# Fitting a nanobody to a DUF3455 domain-containing protein

The starting design is a 116-residue nanobody that sits against a methionine-rich helix of its target, a DUF3455 domain-containing protein. CDR2 lies along the helix, while CDR1 and CDR3 touch both the helix and nearby loops. All structures and effects on binding described here are computed, not observed in experiments.

Target: MRQLTIVILGLCASVTLAGHHEAGEGEDHTSAAWQIKAYSTAAPDFIGNFATVIGSDGSVLREGSNGWVCQSANPRPVPETGWGSAHEAMAACHDGEGMKWMMGYMAGKAPVLERDTFMWMLHGDMGEDNTTAGVLNKEDAAPGQWIESGPHLMLMPKDPSSLAKYPTDFTTGAPYVMFANTPYAHLMIPVAGYYKYQPESAPK

Starting nanobody: EVQLVESGGGLVQAGGSLRLFCAASGFTLSRYFTAWLRQAPGKRREWVALISPLGLALYADSVKDRFTISRDNAKNTVSLQMNSLKPEDTAIYFCARYRGFTITLWGQGTQVTVSS

Residues are numbered sequentially along each chain, without an antibody numbering scheme. Every swap is in the nanobody, and each mutant is compared with the parent, the best design up to that point.

## CDR3 and the surface facing the helix

What does Gly100→Arg do in CDR3? The mutant ranks lower. Glycine makes a backbone-to-backbone hydrogen bond with target Ser56. Arginine replaces it with bonds to the backbones of target Ser72 and Asn74, but binder Phe33, Ser52 and Arg99 each lose a contact. The long side chain may nudge the whole interface out of place.

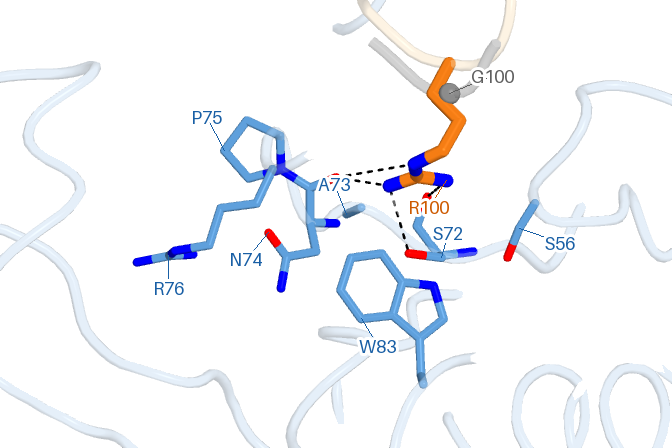
Gly100→Arg near target Ser56, Ser72 and Asn74, with the old side chain gray, the new one orange and target residues blue. Dashes in these pictures mark polar contacts in a single prediction; the text counts only contacts that most of the models share.

How does Leu56→Trp fare in CDR2? It ranks far lower. Leucine rests against Met99, Lys100 and Met103 of the target helix, whereas the mutant has no reliable placement. The large indole ring is probably hard to accommodate here.

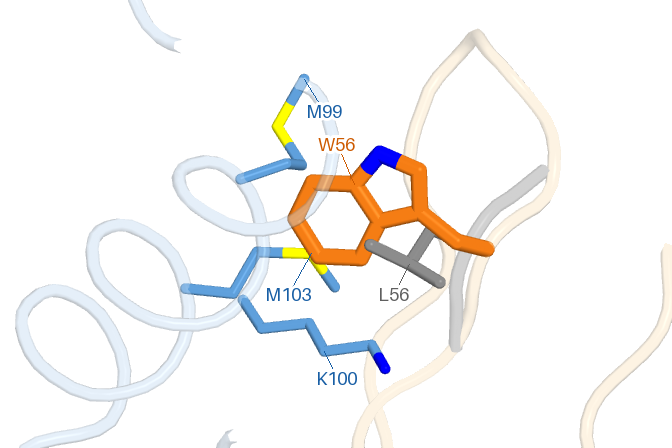
Leu56→Trp laid onto the parent's pose, beside target Met99, Lys100 and Met103.

What follows from Phe33→Met in CDR1? The design ranks much lower, and its binding mode becomes uncertain. Phenylalanine touches target Met99, Met103 and Met106. Methionine is also hydrophobic, but a flat, rigid ring may give those flexible side chains a better surface to settle on.

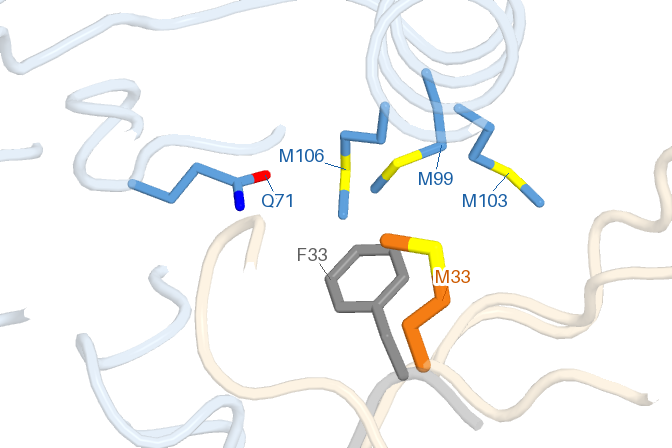
Phe33→Met with target Met99, Met103 and Met106.

And Leu50→Phe, at the start of CDR2? This mutant ranks well below the parent. Leucine contacts target Met103, and with phenylalanine no dependable complex emerges. Both are nonpolar, so size or shape is the likely problem.

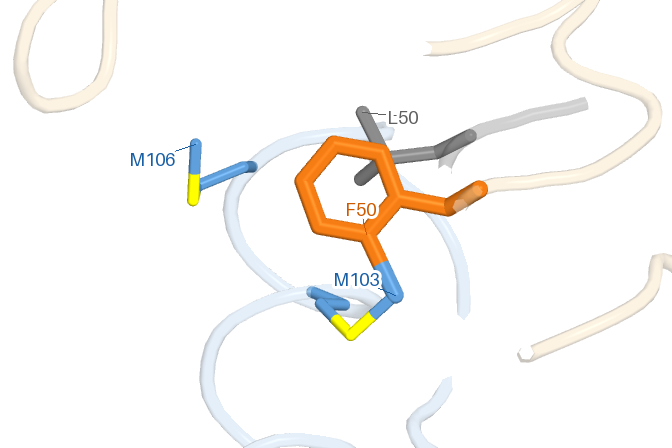
Leu50→Phe beside target Met103 and Met106.

Where does Tyr98→His in CDR3 leave the design? It ranks far lower, with its position on the target unresolved. Tyrosine leans on target Met106, which the smaller, more polar histidine ring presumably covers less well.

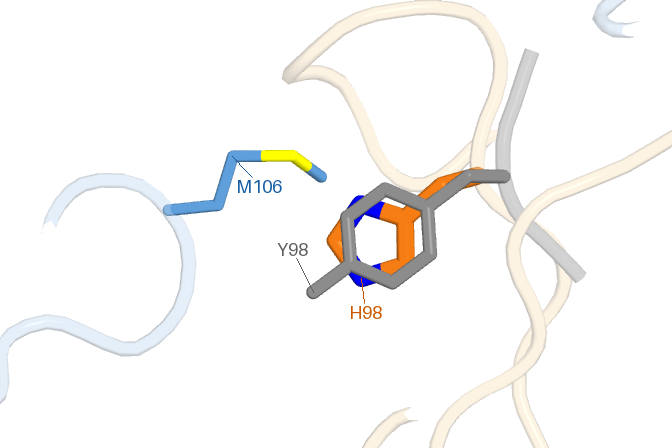
Tyr98→His next to target Met106.

## The end of CDR2

What is the effect of Tyr59→Glu? The mutant ranks lower. Tyrosine only grazes target Lys109, and glutamate makes no lasting contact despite its complementary charge. Binder Leu54 also loses touch with target Thr52.

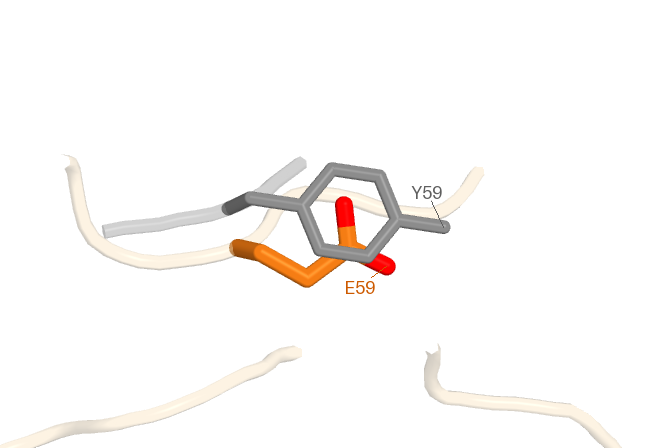
Tyr59→Glu, with no target residue close enough to be drawn.

How about Leu58→Lys, next door? It ranks far lower and cannot be placed with confidence. Leucine is one of several side chains around target Met103. Lysine brings a charge to that greasy patch and could also be repelled by target Lys100.

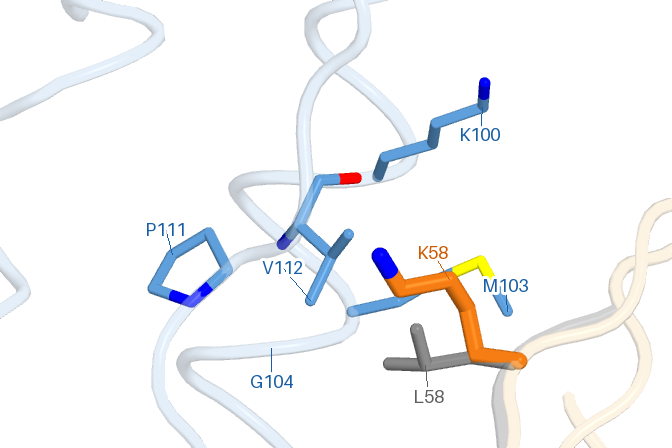
Leu58→Lys laid onto the parent's pose, near target Lys100, Met103 and Gly104.

What happens with Tyr59→Asn? The design ranks much lower, with no trustworthy orientation. Tyrosine's faint contact with target Lys109 does not explain so large a drop. Since glutamate also loses ground, the ring may help support the nanobody's own structure.

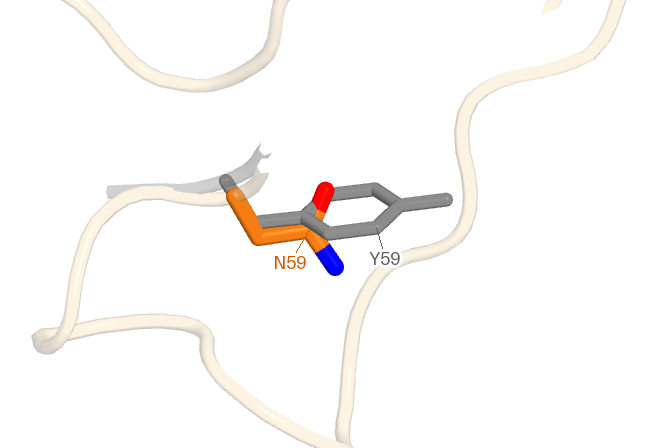
Tyr59→Asn, with no target residue near enough to appear.

## The target's Ser56–Ser59 loop and the helix edge

How does Arg31→Thr in CDR1 compare? It ranks higher and becomes the parent. Both residues lie against target Ser59 and share a backbone-to-backbone hydrogen bond with it, so the contacts do not account for the gain. That bond, at least, has no need of a long, charged side chain.

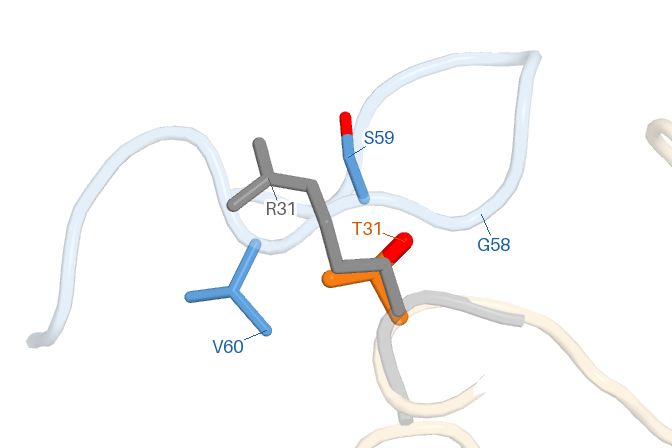
Arg31→Thr beside target Gly58, Ser59 and Val60.

What does Gly100→Arg do with Thr31 in place? This time the mutant ranks far lower. The parent's glycine still bonds to the backbone of target Ser56, while the arginine version finds no convincing fit. Both results suggest that this close approach leaves little room for a large side chain.

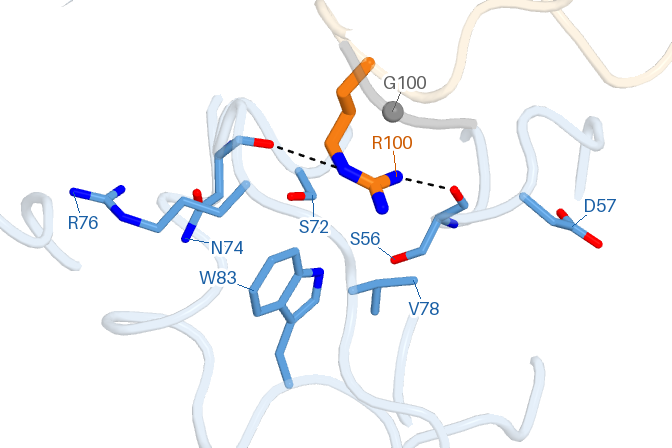
Gly100→Arg in the Thr31 parent, near target Ser56, Asp57, Ser72 and Asn74.

What comes of Leu56→Glu in CDR2? The mutant ranks higher, and the swap is carried forward. Glutamate keeps leucine's contacts with target Met99 and Met103, though not the one with Lys100, and binder Leu54 gains target Val69. Slimmer than tryptophan, glutamate can lay its carbon stem on the methionines. Its charge may also suit the nearby lysine, although this model shows no salt bridge.

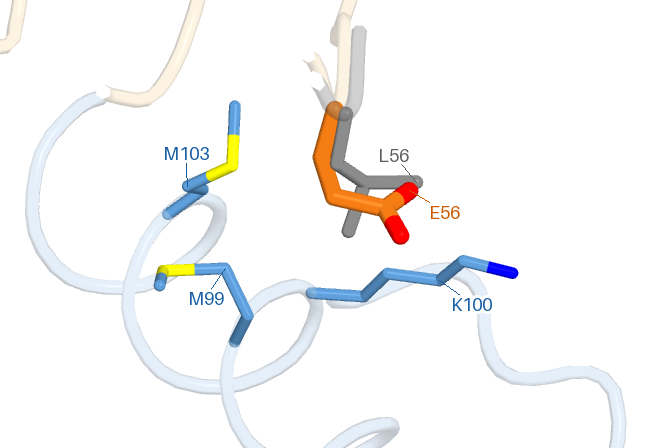
Leu56→Glu with target Met99, Lys100 and Met103.

And Tyr32→Arg, back in CDR1? It ranks above the parent and takes its place. Tyrosine simply rests on target Asp57. Arginine forms a salt bridge with that aspartate, hydrogen-bonds to its backbone and reaches target Gly58. These additions seem to outweigh the packing lost between binder Thr31 and target Ser59, and between binder Phe33 and target Met103.

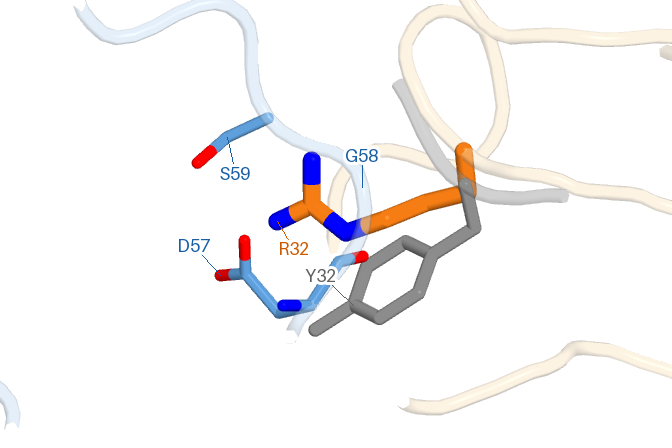
Tyr32→Arg beside target Asp57, Gly58 and Ser59.

## The CDR2 turn and the surface around the methionines

What does Pro53→Thr change in CDR2? The mutant ranks far lower. Proline sits against target Ile54 and Gly58. Threonine stays on Gly58 and hydrogen-bonds to its backbone, but lets go of Ile54, while binder Leu54 picks up target Met99. The new bond apparently cannot replace proline's packing or its restraint on the turn.

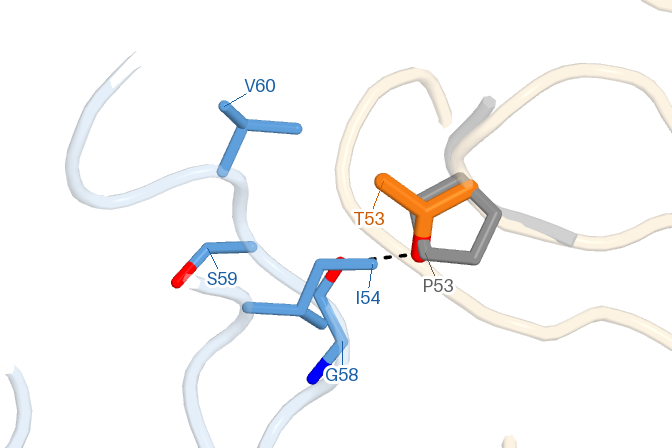
Pro53→Thr near target Ile54 and Gly58.

How does Ile51→Leu do in the same loop? It ranks about level, so the parent stays. Either side chain merely brushes target Met103, and exchanging such similar residues has little evident effect.

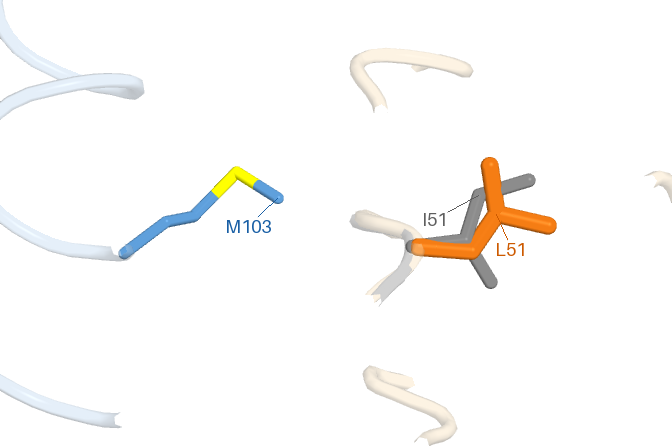
Ile51→Leu with target Met103.

Where does Phe33→Arg in CDR1 land? It ranks much lower. The parent's ring touches target Met99 and Met106. Arginine keeps Met106 and hydrogen-bonds to target Gln71, but loses Met99, and binder Glu56 slips off target Lys100 and Met103. As with methionine, a flexible chain seems a poor substitute for the ring, and this one adds a charge among nonpolar neighbours.

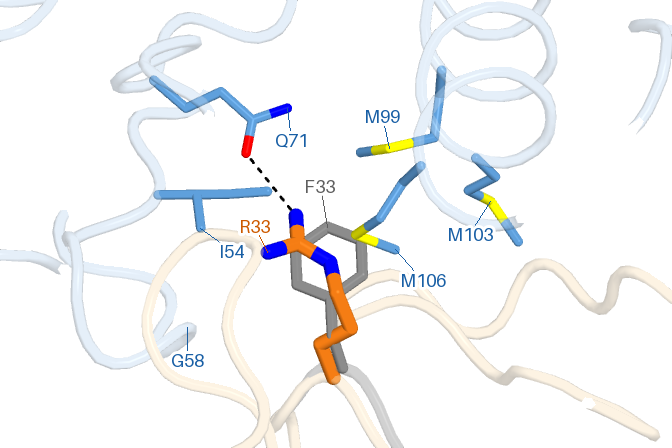
Phe33→Arg among target Gln71, Met99, Met103 and Met106.

What about Pro53→Gly in CDR2? This mutant ranks far below the parent. Proline's contacts with target Ile54 and Gly58 disappear, even as binder Phe33 gains target Met103 and binder Leu54 gains target Met99. Glycine and threonine both lose Ile54 and both free the backbone, so either effect could be responsible.

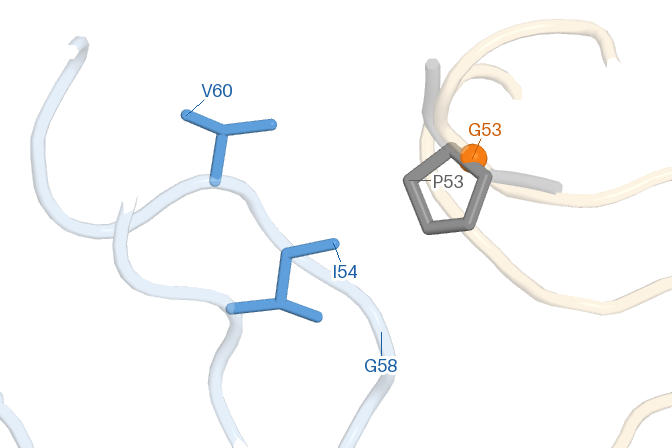
Pro53→Gly near target Ile54, Gly58 and Val60.

How does the neighbouring Leu54→Gly turn out? It ranks far lower. Leucine covers Ile54 and Val69 on the target's strands, and glycine holds neither. Binder Pro53 also leaves target Gly58, and binder Arg99 loses its hydrogen bonds to the backbones of target Val78 and Pro79. Leucine may therefore steady the interface well beyond its own patch.

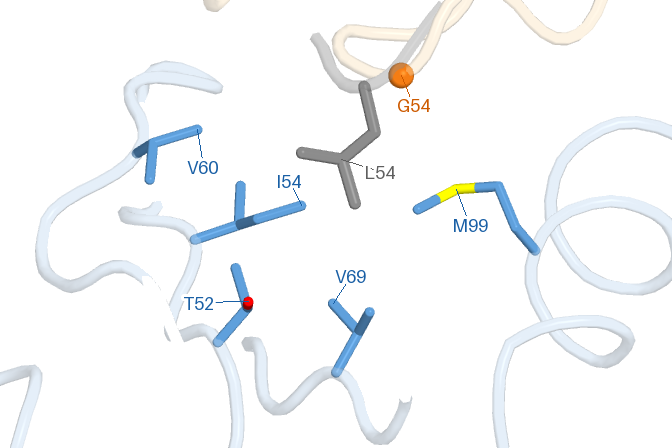
Leu54→Gly with target Ile54 and Val69.

What does Phe101→Met do in CDR3? The mutant ranks roughly even with the parent and is not kept. Methionine retains all of phenylalanine's partners: target Ala73, Pro75, Met102, Tyr105 and Met106. It adds target Asn74, while binder Arg32 loses its salt bridge with target Asp57. This pocket appears to accept either hydrophobic shape.

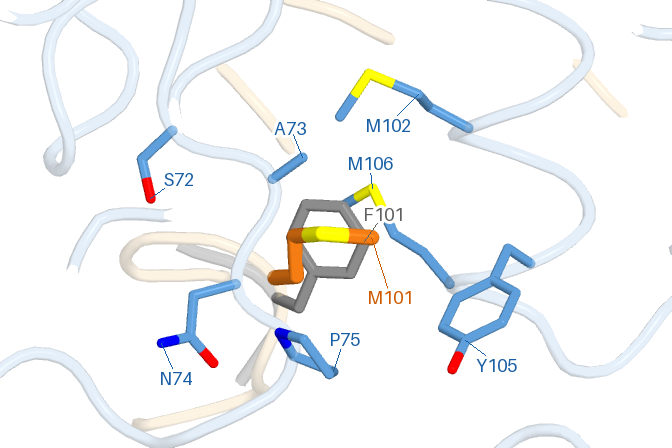
Phe101→Met among target Ala73, Pro75, Met102, Tyr105 and Met106.

## The assembled interface

The best design carries Arg31→Thr/Tyr32→Arg/Leu56→Glu and ranks far higher than the start. Its interface is confidently predicted, and in this model binder Glu56 does form a salt bridge with target Lys100.

Final nanobody: EVQLVESGGGLVQAGGSLRLFCAASGFTLSTRFTAWLRQAPGKRREWVALISPLGEALYADSVKDRFTISRDNAKNTVSLQMNSLKPEDTAIYFCARYRGFTITLWGQGTQVTVSS

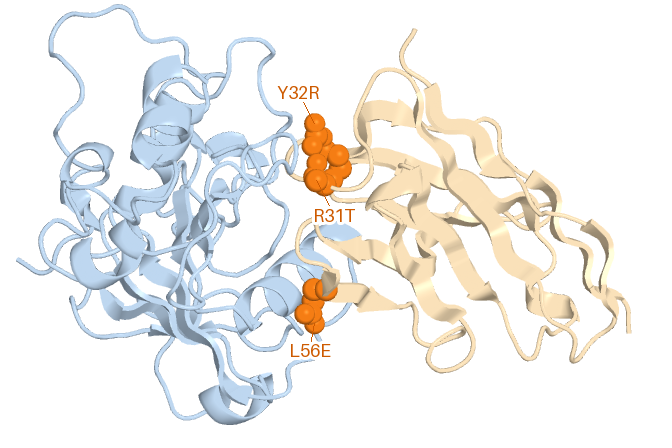
The final complex, with the target pale blue, the nanobody pale orange and the side chains that differ from the start as orange spheres.

The predictions favor a closely fitted nonpolar surface over target Met99, Met103 and Met106, supplied by binder Phe33, Leu50, Leu58 and Tyr98. Binder Pro53 and Leu54 extend that surface onto the target's strands. Position 101 fills the pocket between helix and loop about equally well with phenylalanine or methionine.

At the edges, the models prefer complementary charges: binder Arg32 against target Asp57, and binder Glu56 beside target Lys100. They also favor threonine over arginine at binder position 31, glycine at 100 for the backbone bond to target Ser56, and tyrosine at 59 despite its slight contact.

The computed results argue against bulky rings at binder positions 50 and 56, positive charge at 33 and 58, and a long side chain at 100. They also discourage giving up the rings at 33 and 98 or the side chains at 53 and 54. A new hydrogen bond is not expected to help if it costs the packing around it.